# An antibody Fv against a DUF1874 protein from Desulfurella

The surface this antibody covered was a mix of charge and hydrocarbon: a strand rich in arginine, a neighboring helix bearing both lysines and aliphatic side chains, and a second helical stretch near the end of the chain. It belongs to a DUF1874 domain-containing protein from Desulfurella, and the sequence may represent just one domain. All structures here were computed, and every verdict on binding is a prediction drawn from a modeled interface, not a measurement.

Target sequence: MVFLQSLISKNFFDIEILLKFATIHIMVYVLNGPILTNFGLFRYRRITILQAKKILKSSTFISAVGHEATAMLLSDLLEAEIKYNRVAIVMQEGDIAVVFHLLTRLEEGQILSISELCSKDYTLGLLKKLE

Starting Fv, heavy (VH) and light (VL): VH: EVQLVQSGAEVKKPGASVKVSCKASGYNITDDDLYWVRQAPGQGLEWIGEIYFEVGQINFNEKFKSRATLTVDTSTSTAYLELSSLRSEDTAVYYCAREDDENYWGQGTLVTVSS VL: DIQMTQSPSSLSASVGDRVTITCKASQNIYRDLAWFQQKPGKAPKGLIYSARILQSGVPSRFSGSGSGTDFTLTISSLQPEDFATYYCQQGVYLPLTFGQGTKVEIK

Here is the predicted structure of the unmutated complex.
């Protein structure tokens, strides 16, 4: 509580919204590929590794990465414990997902190092369900 | 059309504070990260800090952490940078910027600190 | 803090020339490098993100390459409107850091 007040100007602050961003319970997912399992209004944009790490460090998240080599790669890349987990995801309003998409197909059992990833095409995105 | 419009130039004395505004139009200011950069005359770009709205986090360059405050007023779609205990080396153009597939910057706000 | 070192600090070139600017990071930043163009008295303008992806509306004569620590911005045929200072920026580690800039002057 005191920390937030020290960072905020009383003349221009909406402390209720900032606290909501810090305390709102939303589901956070990690996905391998931008696959939507339900209809709705979504926003999907590119993010950096730093932005992805911030999301995963500040939230409890559910991995839906169904390929073990990808889960290991993402754990190293994003400095988070991203487990192999084959689950179907149905996002609700307000849910977000960190979406990784490696455009180069990995061979079965292949494990990429971080240095090998630098030579591969991939995308990292943020998917938000708006409705 | 997405725009970031900043407040006008300011002249301040050492030890004072300045508050620069950055009004977003064409989008909700909380939809994307907003960060602040400054540029001293004839110098390069220096990152000050950011508001990361996805998780409600404010991060600062340690150089500014004790003197800088970032706030947002969502009802007016306006962000603010306040820098206190101003020194002559704080003379710079201050920019707000948003990060997404289309990188947008405010027009800049010149802050001059002189005795 | 991650140091971003650009080379050269300045250059002069003629319209139509191929211009190459390099940026070196002090440690691995993967592909999370952006390039910006700044003209005198104006705000910076994003050119390239993720090392090689052009921002919307950026002419195809601009291209980026590299990964890890070594990155390059290329202007394939320099135009009069390309007189500017160019900055690289890493997006992996806080504080976010910029290169010192490369001034491109038209001969």
């Amino acid at each position: 509580m005191v920390f937030l007040q020290s960072l905020i100007s009383k003349n221009f602050f909406d402390i209720e919204i900032l606290l909501k961003f810090a305390t709102i319970h939303i589901m956070v997912y990690v996905l391998n590929g931008p696959i939507l399992t339900n209809f709705g209004l979504f926003r999907y944009r590119r993010i950096t590794i730093l932005q992805a790490k911030k999301i995963l460090k500040s939230s409890t998240f559910i991995s839906a990465v169904g390929h073990e080599a990808t889960a290991m790669l993402l754990s190293d890349l994003l400095e988070a414990e991203i487990k192999y987990n084959r689950v179907a995801i149905v996002m609700q309003e307000g849910d977000i997902a960190v979406v990784f998409h490696l455009l180069t197909r990995l061979e079965e059992g292949q494990i990429l190092s971080i240095s090998e990833l630098c030579s591969k095409d991939y995308t990292l995105g943020l998917l938000k369900k708006l409705e | 059309e997405v725009q970031l419009v900043q407040s006008g130039a300011e002249v301040k004395k050492p030890g004072a504070s300045v508050k620069v505004s950055c009004k977003a139009s064409g989008y909700n200011i909380t939809d994307d990260d907003l960060y602040w950069v400054r540029q001293a005359p004839g110098q390069g770009l220096e990152w000050i800090g950011e508001i990361y709205f996805e998780v409600g986090q404010i991060n600062f360059n340690e150089k500014f952490k004790s003197r800088a405050t970032l706030t947002v007023d969502t009802s007016t779609s306006t962000a603010y940078l306040e820098l206190s205990s101003l020194r002559s080396e704080d003379t710079a153009v201050y920019y707000c910027a948003r990060e997404d597939d289309e990188n947008y910057w405010g027009q800049g706000t010149l802050v001059t600190v002189s005795s | 803090d991650i140091q971003m070192t650009q080379s050269p600090s300045s250059l002069s070139a003629s319209v139509g020339d191929r211009v190459t600017i390099t940026c070196k990071a002090s440690q691995n930043i993967y592909r999370d490098l952006a390039w910006f163009q700044q003209k005198p008295g104006k705000a910076p303008k994003g050119l390239i993100y993720s090392a090689r992806i052009l921002q919307s509306g950026v002419p195809s004569r601009f291209s980026g390459s590299g990964s890890g620590t070594d990155f390059t911005l290329t202007i394939s045929s320099l135009q009069p409107e390309d007189f500017a200072t160019y900055y690289c920026q890493q997006g992996v580690y806080l504080p976010l850091t910029f290169g010192q800039g490369t001034k491109v002057e038209i001969k």

Numbering runs sequentially along each chain, without an antibody numbering scheme. Binder residues are marked heavy or light, and the others belong to the target. A script chose the edits, making each variant from the best design so far, the current lead.

## The light chain at T48, I49 and L50

Light D32T, in CDR-L1, scored below the starting design. The aspartate had rested against the target's T48 and I49 and hydrogen-bonded to the I49 backbone. The threonine variant gave no reliable pose, so any reason is an inference, but a short, branched side chain may have been unable to reproduce that bond.

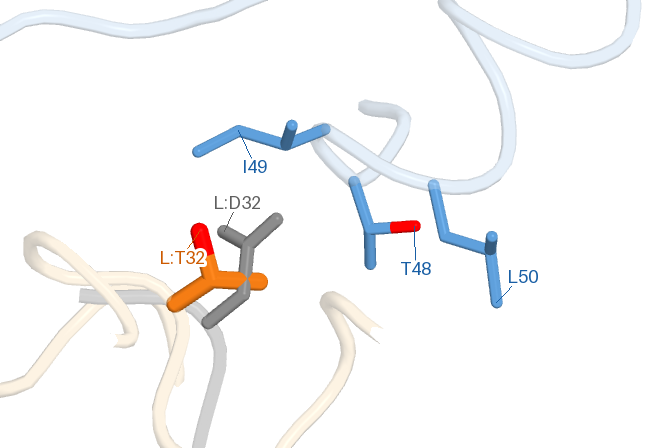
Light D32T beside target T48, I49 and L50, with the old side chain in gray, the new one in orange and target residues in blue. Here and below, any dashes link polar atoms that lie close in one sampled model; the text goes by what most predictions agree on, which may be fewer bonds.

Light V92I, in CDR-L3, also had a negative predicted effect. The valine had only grazed L50, and the model could not settle on a placement with isoleucine. So faint a contact does little to explain the loss.

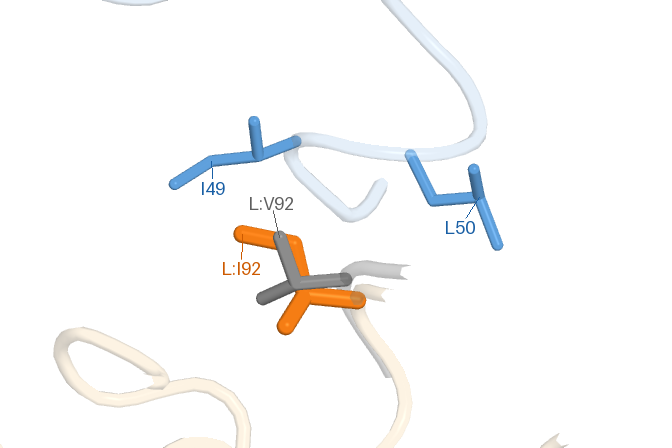
Light V92I near target I49 and L50.

## The heavy chain at Q51 and the arginine strand

Heavy D33N and heavy Y52F, made together, scored above the starting design. In CDR-H1, the aspartate's hydrogen bond to Q51 gave way to an asparagine that merely brushed R45 and Q51. In CDR-H2, the tyrosine had lain against Q51, K54 and I55, and phenylalanine kept Q51 and I55. Across the interface, light R31 gained contact with C118, light V92 met I49, and light G91 formed a backbone-to-backbone hydrogen bond with L50.

Shedding a charge and a hydroxyl may have let the Fv seat more closely, though neither edit can be credited alone. Both were carried forward in the new lead.

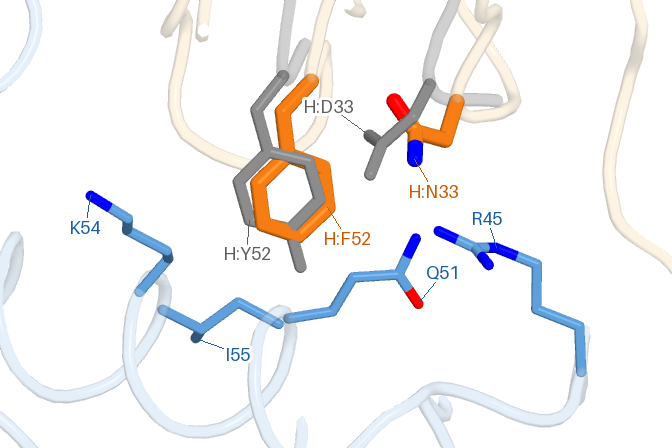
Heavy D33N and Y52F with target R45, Q51, K54 and I55.

Heavy D100T, in CDR-H3, scored level with the current lead and was not kept. Threonine preserved the backbone hydrogen bond to R46 but gave up the salt bridge to R43, and heavy E99 lost its bridge to R46. Those charge pairs seemed dispensable, perhaps because other acidic residues lay along the same strand.

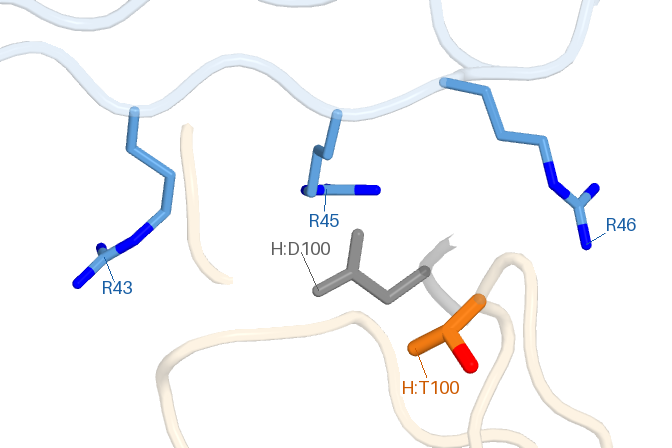
Heavy D100T alongside target R43, R45 and R46.

## CDR-H2 beside K54

Heavy N59R scored far below the current lead. The asparagine had made only glancing contact with K54, and the arginine variant had no trustworthy pose. A long, positive side chain next to a target lysine could plausibly have caused both crowding and repulsion.

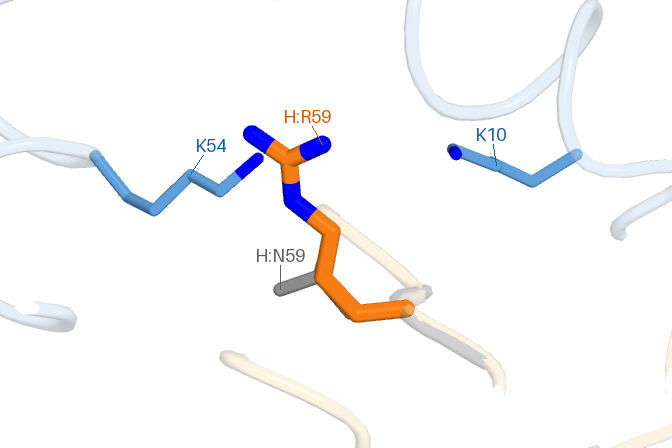
Heavy N59R, laid onto the earlier design's pose, near target K10 and K54.

## CDR-L1 against the I49 backbone

For light D32F, the predicted effect was strongly negative. No dependable pose emerged to replace the aspartate's contacts with T48 and I49. A phenyl ring cannot hydrogen-bond to the I49 backbone as a carboxylate does, and its bulk probably made matters worse.

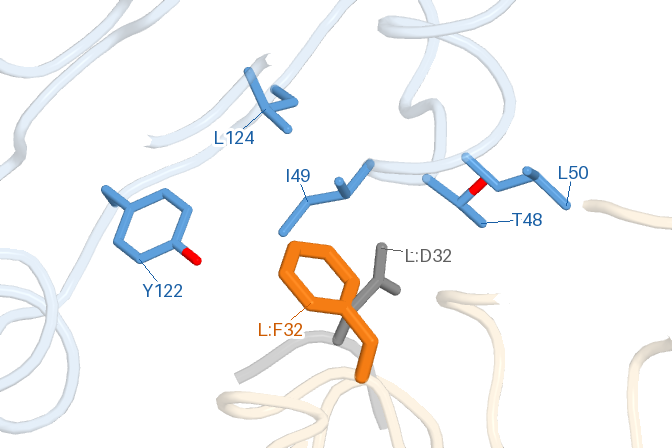
Light D32F among target T48, I49, L50, Y122 and L124.

Light D32Q came in below the lead as well. Glutamine retained the contacts with T48 and I49, including the hydrogen bond, so that bond was not the whole story. The heavy E99 bridge to R46 disappeared, but it had also done so harmlessly with heavy D100T. The contacts leave this result unexplained, although aspartate's charge or compact shape may have mattered.

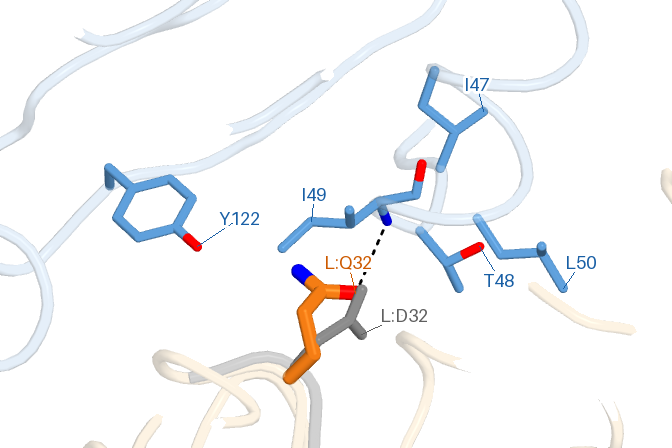
Light D32Q with target I47, T48, I49, L50 and Y122.

## The hydrophobic patch around I55

Heavy V55I scored above the current lead and replaced it. Valine had touched the target's F3 and I55, while isoleucine also reached K54 and S58. Heavy T71, in the framework, gained contact with F13, and the heavy E99 bridge to R46 dropped out. The extra carbon likely filled the space against the helix more completely.

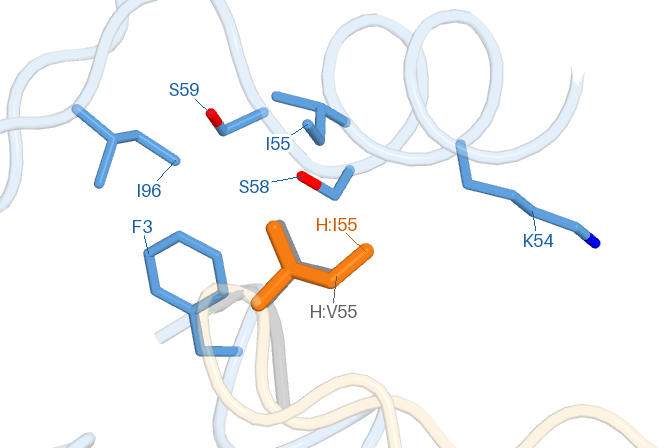
Heavy V55I against target F3, K54, I55, S58 and I96.

The predicted effect of heavy I55T was negative. Threonine held on to the target's I55 and S58 but lost F3 and K54, and the pose shifted. Heavy E50 gained a salt bridge to K54, while heavy I58, T71 and V72 came away from F12, F13 and I17, respectively. A smaller, polar side chain apparently suited this greasy patch less well.

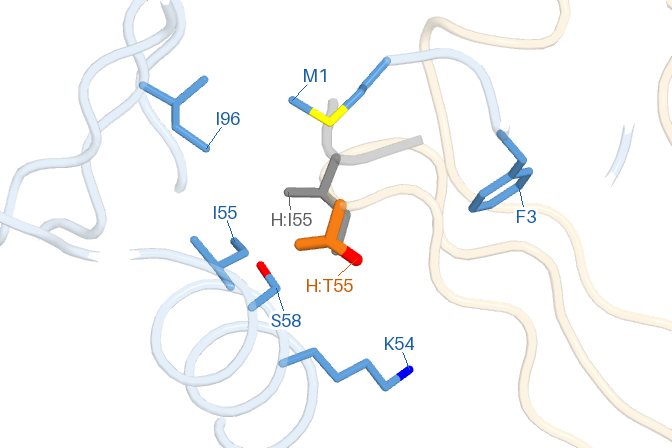
Heavy I55T near target F3, K54, I55, S58 and I96.

## The light chain at D121 and I49

Light R52K, in CDR-L2, left the score essentially unchanged, and the lead stayed. Lysine lay against D121 and formed a salt bridge with it, just as arginine had, suggesting that either positive side chain would serve. Heavy-chain contacts with F13, E16 and I17 vanished at no evident cost.

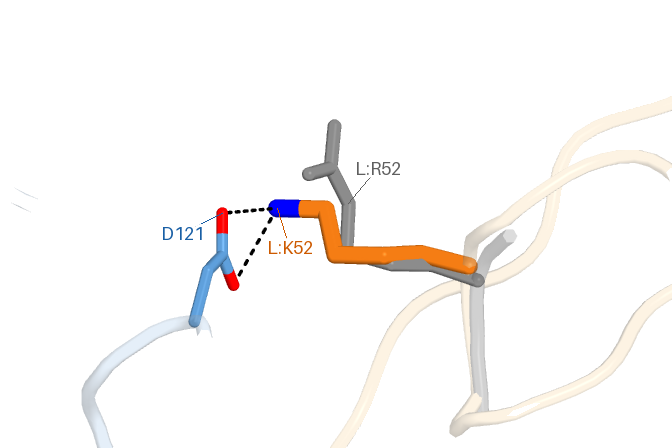
Light R52K facing target D121.

Light D32M scored below the current lead. Methionine still leaned on T48 and I49 but lacked the hydrogen bond to the I49 backbone. New contacts from heavy D31 to R43 and light I53 to L103 came alongside losses at S58, F13 and I114. With threonine, phenylalanine, glutamine and methionine all falling short, the site appeared to prefer aspartate's combination of small size, charge and hydrogen bonding.

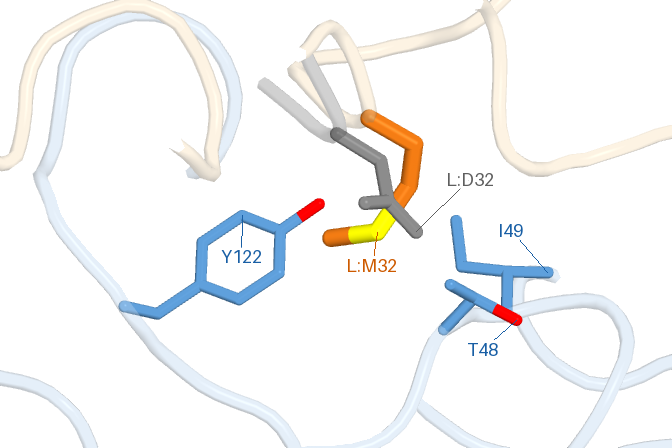
Light D32M beside target T48, I49 and Y122.

## CDR-H1 facing R45 and R46

Heavy N33K had a negative predicted effect. Where asparagine had skimmed R45 and Q51, lysine pressed against Q51 and hydrogen-bonded to the R46 backbone. However, the pose moved. Heavy D31 took over the R43 salt bridge from heavy D32, heavy E54 lost its bridge to R45, and heavy R98 ended up near the like charge of R45. Adding positive charge opposite the arginines probably cost more than the new bond returned.

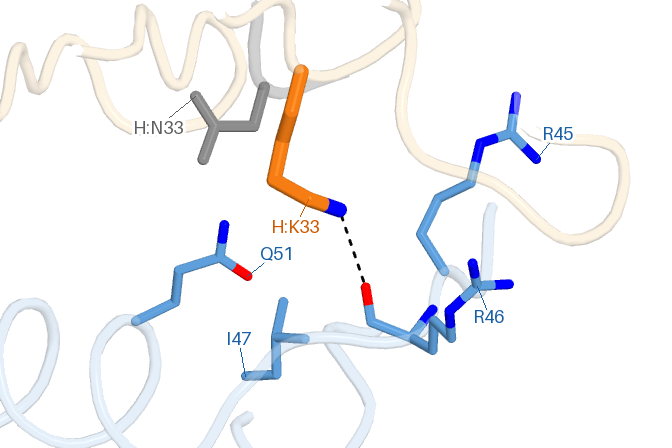
Heavy N33K with target R45, R46, I47 and Q51.

## CDR-L1 along the C118 helix

Light R31P was neutral in the prediction and was not adopted. Arginine had hydrogen-bonded to the backbones of C118 and K120, formed a salt bridge with D121, and lain against C118, K120 and Y122. Proline kept only the contacts with C118 and Y122. Elsewhere, heavy I58 gained F13 and heavy D100 lost its bridge to R43. The arginine's impressive polar network seemed to add little, perhaps because water competes well for such surface bonds.

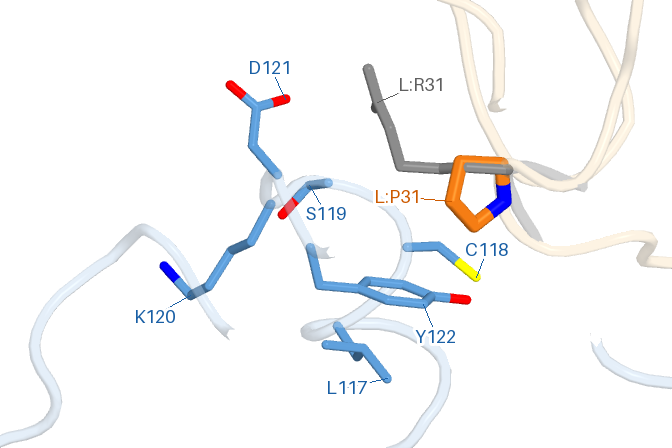
Light R31P along target C118, K120, D121 and Y122.

Heavy R98T combined with light Y30G scored far below the lead. The heavy-chain edit removed a positive charge close to R43, and the threonine made no lasting target contact. The tyrosine had nestled among I49, L77, I114 and C118, none of which glycine held. Some polar contacts formed elsewhere, while heavy D32 lost its bridge to R43. Emptying the hydrophobic site is the likelier cause of the drop, but the edits were not tested separately.

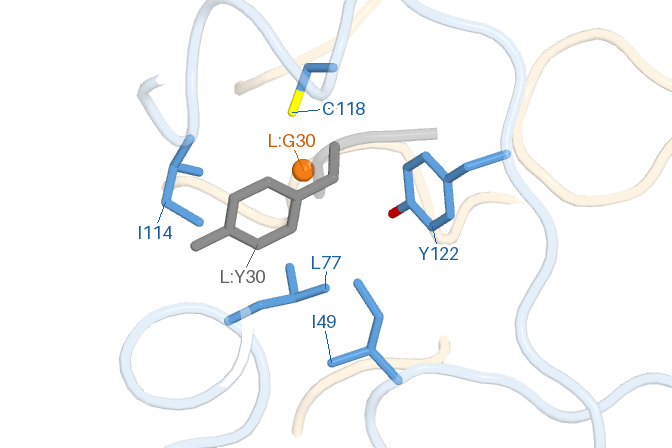
Light Y30G with target I49, L77, I114, C118 and Y122.

## The helix from L50 to S58

Together, heavy F52Q and heavy I55V had a negative predicted effect. Phenylalanine had covered Q51, K54 and I55, whereas glutamine touched only Q51. Valine kept the target's I55 and found I96, but gave up F3, K54 and S58. Salt bridges to R43 also changed partners. Both edits reduced the nonpolar surface against the helix, and since valine had already trailed isoleucine here, the glutamine's share of the loss is uncertain.

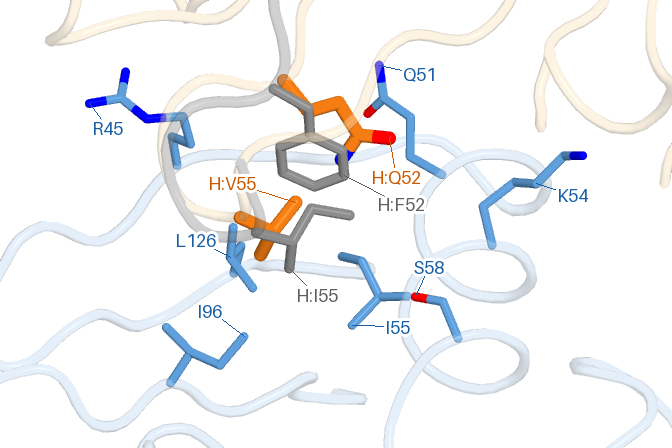
Heavy F52Q and I55V near target Q51, K54, I55, S58 and I96.

Light L94E, in CDR-L3, scored above the current lead and was kept. Leucine had contacted only L50. Glutamate maintained that contact and added a salt bridge to K54, which heavy E50 now bridged too. Heavy D31 gained a backbone hydrogen bond to R43, while contacts with F12, F13 and I17 were lost. Glutamate likely suited this boundary because its carbon stem could lie against L50 while its charged tip reached the lysine.

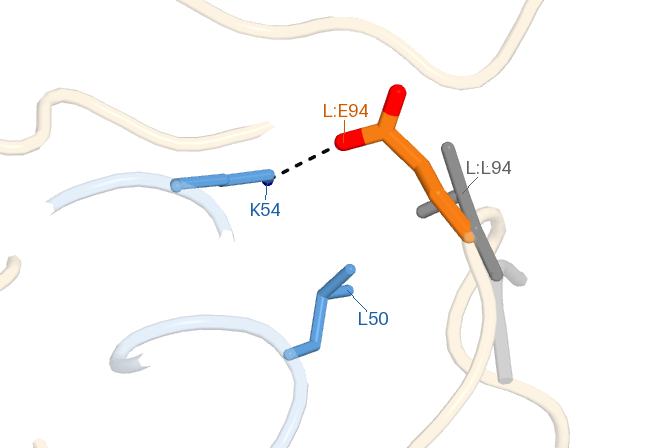
Light L94E with target L50 and K54.

## What this target wants from a binder

The best design overall carried heavy D33N, Y52F and V55I together with light L94E. It scored far above the start, with a confidently predicted interface.

Final Fv: VH: EVQLVQSGAEVKKPGASVKVSCKASGYNITDDNLYWVRQAPGQGLEWIGEIFFEIGQINFNEKFKSRATLTVDTSTSTAYLELSSLRSEDTAVYYCAREDDENYWGQGTLVTVSS VL: DIQMTQSPSSLSASVGDRVTITCKASQNIYRDLAWFQQKPGKAPKGLIYSARILQSGVPSRFSGSGSGTDFTLTISSLQPEDFATYYCQQGVYEPLTFGQGTKVEIK

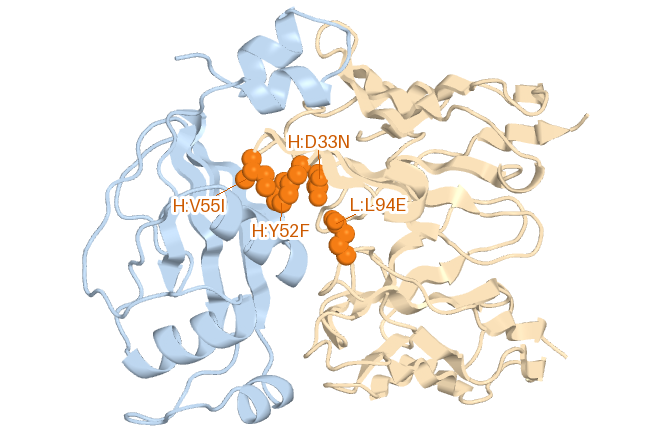
The final complex, with the target in pale blue, the binder in pale orange and side chains that differ from the start as orange spheres.

The predictions favor acidic residues opposite the target's positive charges. Heavy D32, E54 and D101 formed salt bridges along R43, R45 and R46, while heavy E50 and light E94 converged on K54. Added positive charge at heavy 33 or 59 is best avoided.

They also favor substantial hydrophobic side chains in two places. Heavy I55 and its neighbor F52 covered the helix around the target's I55, and light Y30 filled the site formed by I49, L77, I114 and C118. Variants that made these smaller or more polar fared worse, although only heavy 55 was tested on its own.

Near T48, I49 and L50, the predictions favor keeping aspartate at light 32 and valine at light 92. There was more freedom at heavy 100, light 31 and light 52, where the replacements tried left predicted binding about the same.